The target was a plasmid stabilization system protein from Xanthobacter. Its site comprised a strand and two helical stretches, with a hydrophobic patch bordered by polar and positively charged side chains.

Target sequence: MAAVRSVKVHFTPVAQQDLAAILAYLRQHSPMGMRHVGSAIQQTIRLLAAEPFMGRPGVLPGTREFIVRGYPYIIAYEVDETRRELSIVSVIHTARQRP

Starting minibinder, 94 residues: MSALELYRRDPEGFRRFLLERAEELLEEKGMDPEEAEDILEEAASLALIFLAAGFDFAEISSEEEKEELREIFAGGDEEYVIVFEAVYRVAKAA

Structure prediction before any mutation:
Amino acid sequence: MAAVRSVKVHFTPVAQQDLAAILAYLRQHSPMGMRHVGSAIQQTIRLLAAEPFMGRPGVLPGTREFIVRGYPYIIAYEVDETRRELSIVSVIHTARQRP
Amino acid sequence: MSALELYRRDPEGFRRFLLERAEELLEEKGMDPEEAEDILEEAASLALIFLAAGFDFAEISSEEEKEELREIFAGGDEEYVIVFEAVYRVAKAA
């Protein structure tokens, strides 16, 4: 039996840009890290689609945040319970390390 | 013409093409595309994100690299695998 997802997932244009920039940066600087981070982000989005309220309330009103396990990225998202939709609003690097 | 260039010319049209191709693949596997519609739309969005990052799927040169991208893209979810295959086939045909 195919699992029914709890919510439908959308990506805002900002979230699309954030993810594209992260993947492009990692592909250029750490291809193995890009593979691991990409997989972790995808798995996190699947988790949130199944359990939308696992994240904590976000900084912006109406948003929630979930830290990608093992990596310094936060997925900021909104849940519309009435429409059963989850919108990925942005993907944020928690810290930038310098040499 | 690569999938990346097709996407850049008409992102919405390319998205529709991916969804249509993925629905055809689901039907070939005996799966109901209507039941998986939300997942397919999510997977198409992820494929467009990879293209926006500059991935040219036609440049995948090894089975190991293809498998790694499939794992990143799909994470074991068959509907996401189908969209990955659709993008890959478009890239190979271009």
């Amino acid at each position: 039996m195919a699992a029914v997802r709890s919510v439908k997932v959308h990506f805002t244009p900002v979230a699309q840009q954030d993810l594209a920039a992260i993947l492009a940066y990692l592909r250029q600087h750490s291809p193995m890290g890009m593979r691991h981070v990409g997989s972790a982000i995808q798995q996190t989005i699947r988790l949130l689609a199944a359990e939308p309220f696992m994240g904590r309330p976000g900084v912006l009103p109406g948003t929630r945040e979930f830290i990608v396990r093992g990596y310094p990225y936060i997925i900021a998202y909104e849940v519309d319970e009435t429409r059963r939709e989850l919108s990925i609003v942005s993907v944020i690097h928690t810290a930038r390390q310098r040499p | 013409m690569s999938a990346l260039e097709l996407y850049r010319r008409d992102p919405e049209g390319f998205r529709r093409f991916l969804l249509e191709r993925a629905e055809e693949l689901l039907e070939e596997k005996g799966m109901d595309p209507e039941e998986a519609e939300d997942i397919l739309e999510e997977a198409a969005s992820l494929a467009l994100i990879f293209l926006a990052a500059g991935f040219d799927f036609a440049e995948i040169s090894s089975e190991e690299e293809k498998e790694e991208l499939r794992e990143i893209f799909a994470g074991g979810d068959e509907e996401y695998v189908i969209v990955f295959e659709a993008v890959y086939r478009v890239a190979k045909a271009a």

All structures and outcomes here were computed rather than measured, and real binding may differ. Mutations were made only in the binder, each round starting from the baseline, the best design up to that point.

## Round 1

Asp38→Glu/Ile72→Phe changed an aspartate salt-bridged to target Lys8 and an isoleucine resting on target Arg35, Gly38 and Ser39. Predicted call: far worse. No reliable complex emerged, so neither the longer acid nor the larger ring could be singled out.

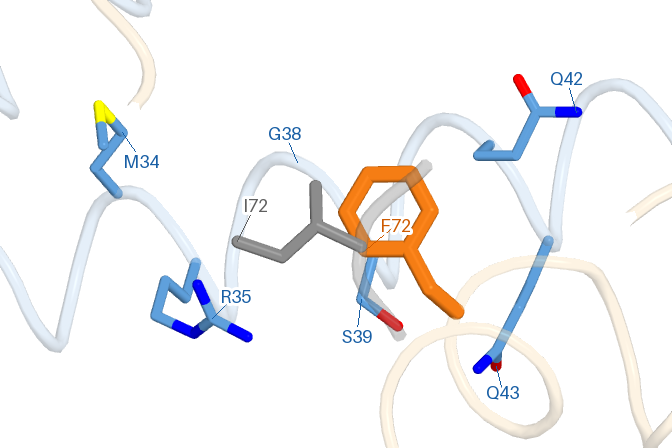
Ile72→Phe near target Arg35, Gly38 and Ser39, with the old side chain gray, the new one orange and target residues blue. These views use one predicted model apiece and draw its polar contacts as dashes; a bond that most other predictions lack is treated as absent in the text.

## Round 2

Glu42→Gln/Ser45→Arg/Gly54→Asn/Ile72→Val altered residues touching target Arg5, Phe11, Arg27 and the helix around Gly38, respectively. Once these were introduced, the predicted interaction weakened sharply. The binder could not be placed with confidence; an arginine may have crowded target Phe11.

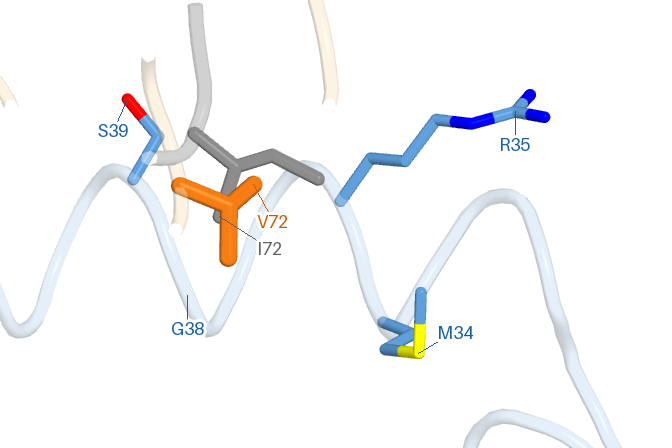
Ile72→Val beside target Arg35, Gly38 and Ser39.

## Round 3

Asp38→Val/Ile49→Val/Phe50→Leu/Ala52→Gly removed the acid facing target Lys8 and trimmed side chains near target Phe11, Leu19, Ala20 and Leu23. Predicted binding dropped steeply, leaving no dependable pose. Lost charge, thinner packing and a helix-loosening glycine were all plausible causes.

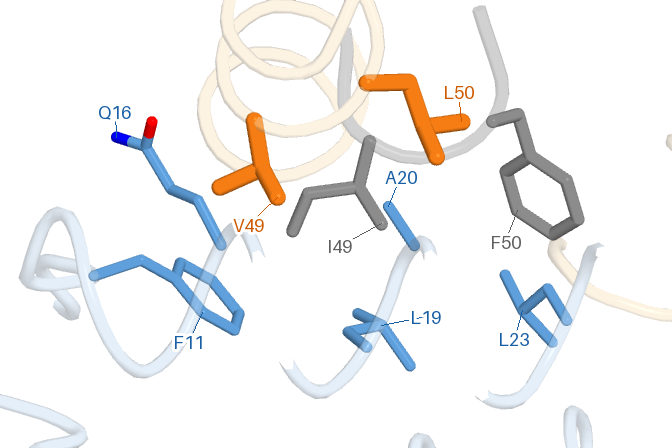
Ile49→Val/Phe50→Leu with target Phe11, Leu19 and Leu23.

## Round 4

Glu42→Asp/Ala52→Met shortened the acid paired with target Arg5 and enlarged an alanine grazing target Ala20. The outcome was a predicted loss of binding. The modelled arrangement was too uncertain to explain why.

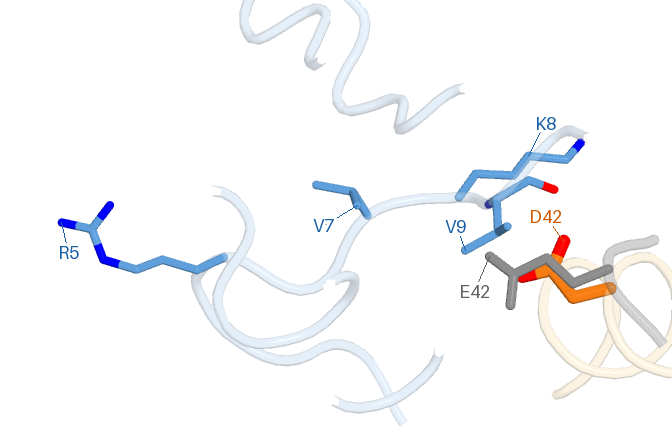
Glu42→Asp near target Arg5, Lys8 and Val9.

## Round 5

Ile39→Leu/Phe50→Met replaced an isoleucine just reaching target Arg5 and a ring lying against target Leu23. Computed call: no real difference, so the baseline stayed.

Leu39 brushed target Arg46 and Met50 brushed target Met34, while the salt bridge to target Lys8 and the backbone hydrogen bond to target Arg27 disappeared. Neither bond seemed essential in this design.

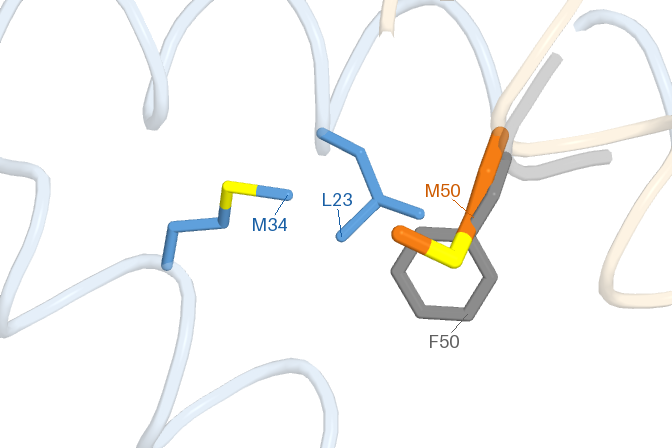
Phe50→Met with target Leu23 and Met34.

## Round 6

Glu42→Arg/Ala52→Gly/Gly54→Leu/Gly76→Lys changed the residues bonded to target Arg5 and Arg27, plus two skimming target Ala20 and Arg46. With these in place, the modelled interaction weakened greatly, and no clear pose remained. Added positive charge may have been repelled by the target's arginines.

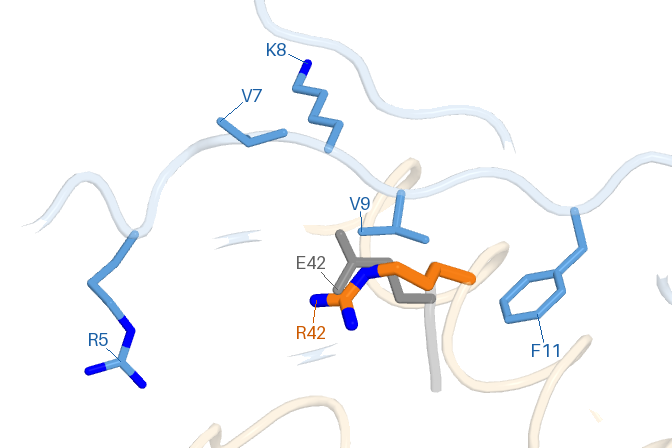
Glu42→Arg near target Arg5, Lys8 and Phe11.

## Round 7

In Asp32→Lys/Ile49→Leu/Glu64→Asp/Gly75→Glu, Ile49 had sat against target Phe11, Gln16 and Leu19, and the Gly75 backbone had bonded to target Arg46; the others lacked stable contacts. Expected binding dropped. Without a trustworthy pose, the cause remained open.

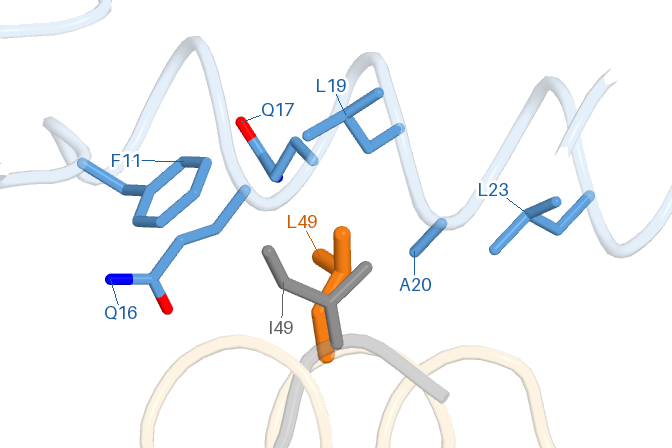
Ile49→Leu, overlaid on the earlier design's pose, with target Phe11, Gln16 and Leu19.

## Round 8

Leu46→Trp/Ile72→Phe enlarged a leucine that only grazed target Phe11 and Gln42, and the isoleucine on target Arg35, Gly38 and Ser39. The outcome was a predicted gain in binding, and both mutations entered the baseline.

Trp46 nestled against target Phe11, Leu19 and Gln42 and hydrogen-bonded to that glutamine. Phe72 covered target Gly38 and Ser39, while binder Asp38 lost its salt bridge. Tryptophan's broad ring and polar NH probably suited this partly polar hollow, though neither mutation was tested alone.

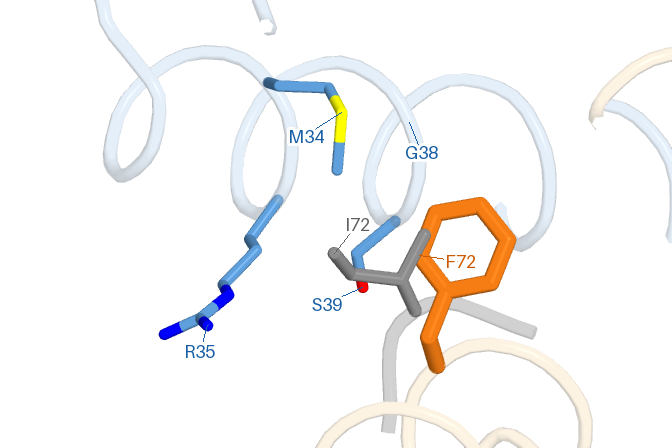
Ile72→Phe with target Met34, Arg35, Gly38 and Ser39.

## Round 9

In Asp38→Ala/Ile39→Met/Glu42→Gln/Ala53→Leu, Asp38 had leaned on target Lys8, Ile39 had no lasting contact, Glu42 lay loosely by target Val9 and Gln42, and Ala53 met target Ala20, Leu23 and Ala24. Predicted call: far worse.

Binder Gln42 hydrogen-bonded to target Gln42, and the Leu53 backbone to target Arg27. However, packing was lost from binder positions 50, 53 and 72 onto target Leu23, Ala20 and Ser39, respectively, which may have outweighed the new bonds.

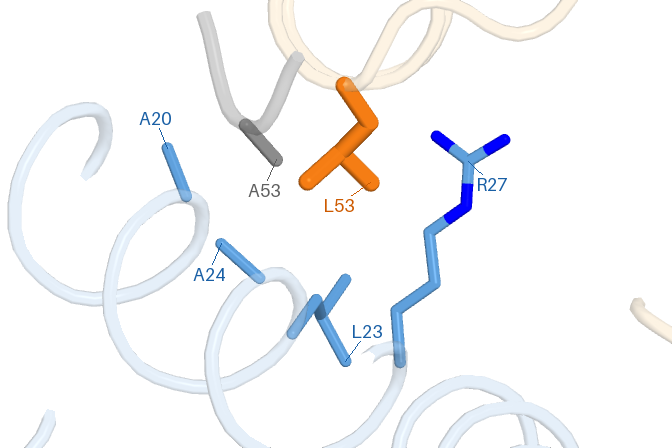
Ala53→Leu with target Ala20, Leu23, Ala24 and Arg27.

## Round 10

Phe17→Lys/Glu42→Tyr/Ala43→Val/Gly75→Glu changed three residues without stable target contacts and Glu42, which skimmed target Val9, Phe11, Gln42 and Arg46. Once these were introduced, the predicted interaction strengthened, and all four were carried forward.

Tyr42 settled against those same target residues and Ile45, hydrogen-bonding to target Gln42. Glu75 met target Gln43 and, like binder Asp77, salt-bridged target Arg46. Lys17 and Val43 stayed out of contact. A ring spanning strand and helix, together with complementary charge, probably explained the gain.

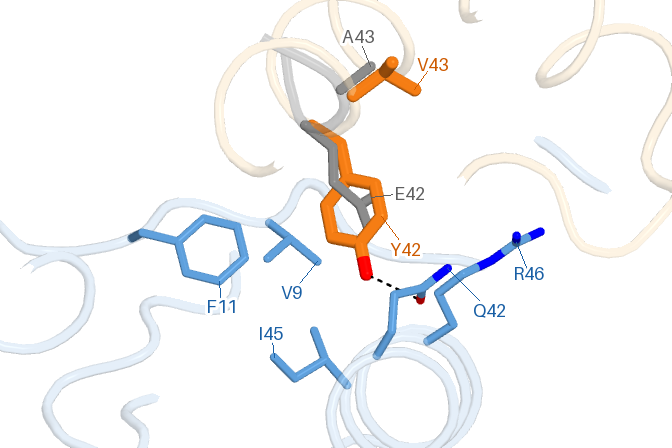
Glu42→Tyr/Ala43→Val with target Val9, Phe11, Gln42, Ile45 and Arg46.

## Round 11

Tyr42→Ser/Ala53→Phe/Glu75→Asp/Asp77→Glu altered that tyrosine, the alanine against target Ala20, Leu23 and Ala24, and both acids paired with target Arg46. Predicted binding fell sharply, and no credible complex formed. Losing the tyrosine's packing was one likely cause, and a rigid ring at position 53 another.

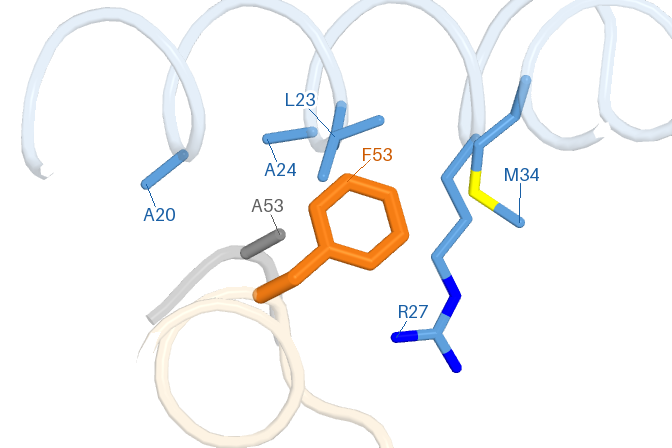
Ala53→Phe near target Ala20, Leu23 and Ala24.

## Round 12

Asp38→Lys/Tyr42→Ile/Phe72→Gln/Phe73→Thr reversed the charge facing target Lys8 and removed three rings around target Gln42. The outcome was a large loss of computed binding.

Lys38, Ile42 and Thr73 made only glancing contacts, while Gln72 moved onto target His36. Binder Tyr80 shifted from target Arg46 to Ser39, suggesting that the binder had slipped.

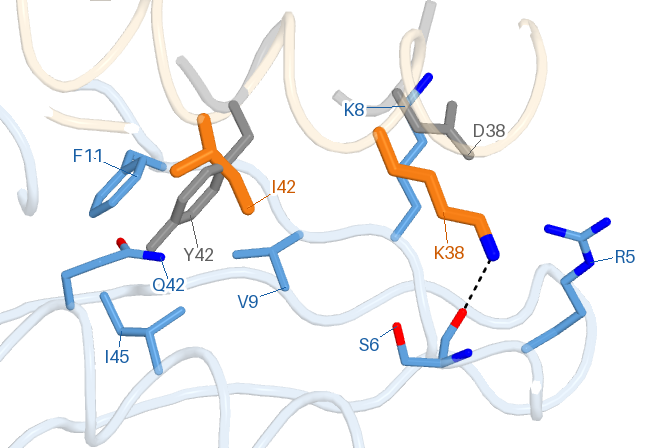
Tyr42→Ile/Asp38→Lys with target Lys8, Val9, Phe11 and Gln42.

## Round 13

In Glu20→Ala/Trp46→Leu/Phe55→Tyr/Tyr80→Lys, Trp46 had engaged target Phe11, Leu19, Ile41 and Gln42. Phe55 had grazed target Arg27, Tyr80 had rested on target Arg46, and Glu20 lacked a steady partner. Modelled call: worse.

Leu46 hardly reached the target, Lys80 lost contact, and binder Tyr42 let go of target Gln42 and Ile45. Tyr55 gained packing against target Arg27 and Met34, apparently too little to compensate.

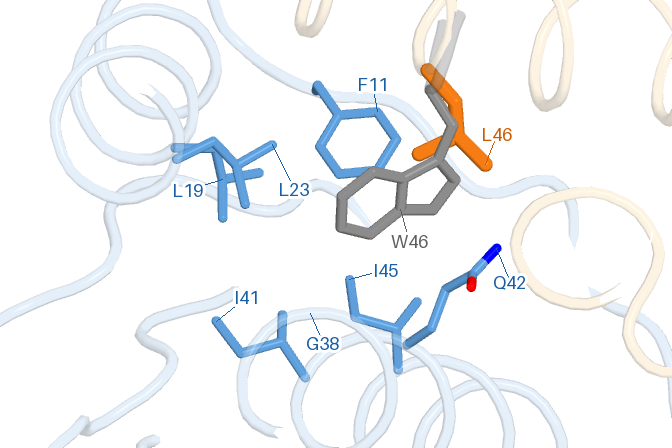
Trp46→Leu with target Phe11, Leu19, Ile41 and Gln42.

## Round 14

Ala53→Val/Phe73→Leu changed the alanine on target Ala20, Leu23 and Ala24 and a ring lightly touching target Gln42 and Arg46. With both introduced, the expected interaction weakened greatly.

Val53 missed target Leu23 and binder Phe50 left target Met34, although the Leu73 backbone bonded to target Gln42. These modest shifts did not fully explain the loss. Valine may have suited the helix poorly, or Phe73 may have supported the binder's fold.

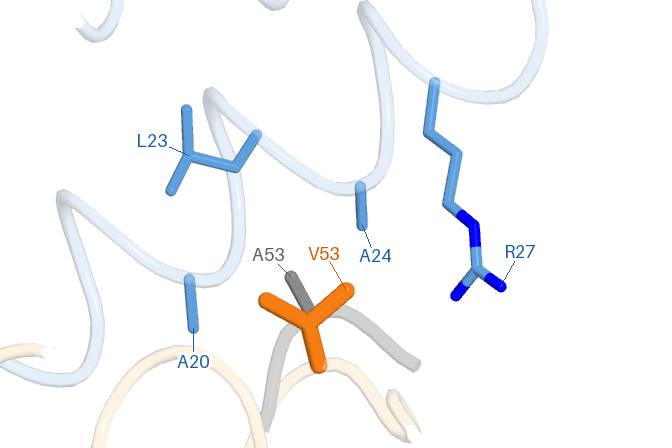
Ala53→Val beside target Ala20, Leu23 and Ala24.

## Round 15

Ala53→Met/Glu71→Asp lengthened the same alanine and shortened an acid with no persistent target contact. Predicted binding rose, and the pair joined the baseline.

Met53 kept target Ala20, Leu23 and Ala24 and also reached target Met34; Asp71 remained unengaged. Binder Trp46 regained its hydrogen bond and Ile49 added target Ala20, though binder Phe50 lost its packing and Glu75 its salt bridge. Flexible, unbranched methionine may have fitted where leucine, valine and phenylalanine did not, but each came with other mutations.

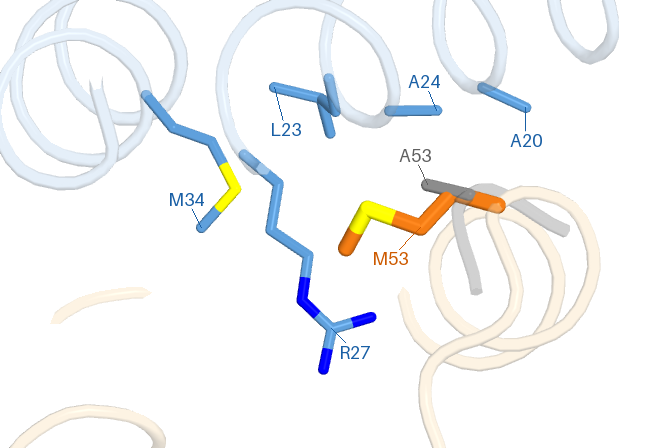
Ala53→Met with target Ala20, Leu23, Ala24 and Met34.

## Round 16

Glu68→Asp/Phe73→His changed the acid paired with target Arg35 and a residue whose backbone bonded to target Gln42. The result was a large predicted loss of binding.

Asp68 kept the salt bridge, but binder His73, Tyr42 and Trp46 all lacked hydrogen bonds to target Gln42, which gained one with binder Tyr80. Disruption around that glutamine seemed the likeliest cause.

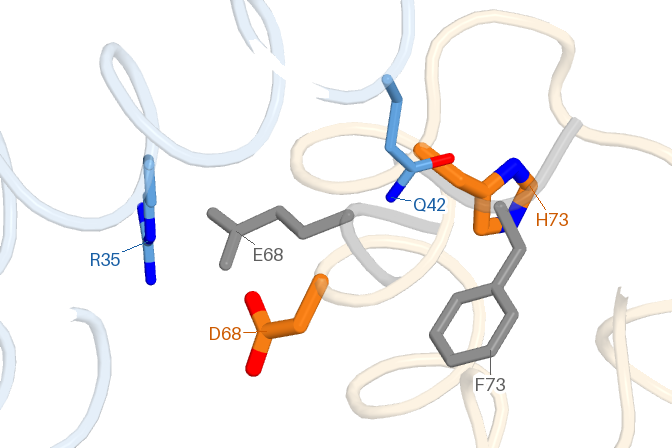
Glu68→Asp/Phe73→His with target Arg35 and Gln42.

## Round 17

In Glu35→Phe/Ile49→Lys/Phe55→Tyr/Asp77→Ser, Ile49 had sat among target Phe11, Gln16, Leu19 and Ala20. Phe55 had brushed target Arg27, Asp77 had paired with target Arg46, and Glu35 had no regular contact. Predicted call: far worse. The pose became unreliable, plausibly because lysine brought a charge into the hydrophobic patch.

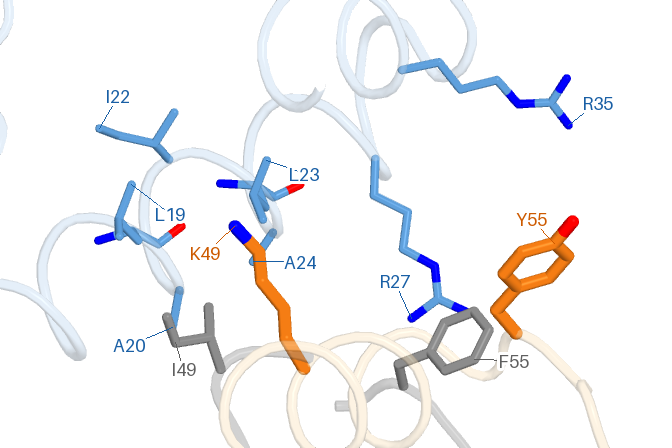
Ile49→Lys/Phe55→Tyr, overlaid on the earlier design's pose, with target Leu19, Ala20, Leu23 and Arg27.

## Round 18

Tyr42→Trp/Ile49→Tyr enlarged two residues already seated against target Phe11 and its surroundings. Once they were introduced, the computed interaction weakened severely. No convincing placement was found, perhaps because the site had no room for the added bulk.

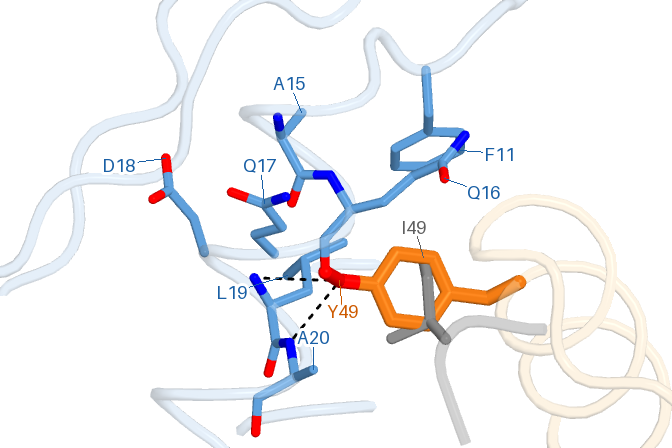
Ile49→Tyr near target Phe11, Gln16, Leu19 and Ala20.

## Round 19

Val43→Leu/Ala74→Asp changed a valine without steady target contact and an alanine whose backbone bonded to target Arg46. Modelled binding dropped steeply.

Neither new residue held the target. Binder Tyr42 lost its hydrogen bond and its packing against target Arg46, and binder Trp46 left target Leu19, despite new contacts with target Arg27 and Arg35 elsewhere. The mutations may have shifted the binder's helices.

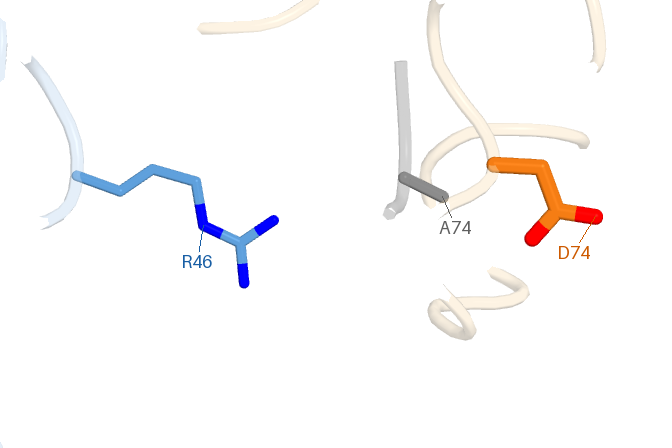
Ala74→Asp near target Arg46.

## The resulting design

The best design came from round 15 and was predicted to bind far better than the start, with a confidently modelled interface. It carried Phe17→Lys/Glu42→Tyr/Ala43→Val/Leu46→Trp/Ala53→Met/Glu71→Asp/Ile72→Phe/Gly75→Glu.

Final sequence: MSALELYRRDPEGFRRKLLERAEELLEEKGMDPEEAEDILEYVASWALIFLAMGFDFAEISSEEEKEELRDFFAEGDEEYVIVFEAVYRVAKAA

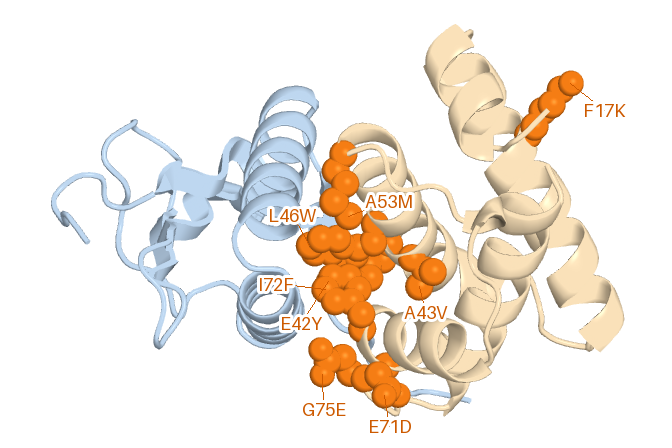
The final complex, with the target pale blue, the binder pale orange and side chains differing from the start as orange spheres.

## What the target wanted

The predictions favored a hydrophobic ridge on the binder's third helix. Tyr42 and Trp46 supplied aromatic rings that both covered target Phe11 and hydrogen-bonded to target Gln42. Ile49 offered a medium-sized nonpolar group to target Leu19, and Met53 a flexible one reaching target Leu23 and Met34. On the next binder helix, Phe72 lay over the small target residues Gly38 and Ser39, while the Phe73 and Ala74 backbones bonded to target Gln42 and Arg46.

At the rim, the favored design matched acids to basic residues: binder Asp38 and Glu41 to target Lys8, Glu68 to target Arg35, and Asp77 to target Arg46. Individual salt bridges could be lost even as predicted binding improved.

The predictions disfavored variants that shrank Tyr42 or Trp46, replaced Ile49, Phe73 or Ala74, put branched or aromatic residues at position 53, or placed positive charge at positions 38, 42 or 49. Every round combined mutations, so these preferences for single positions remained inferences.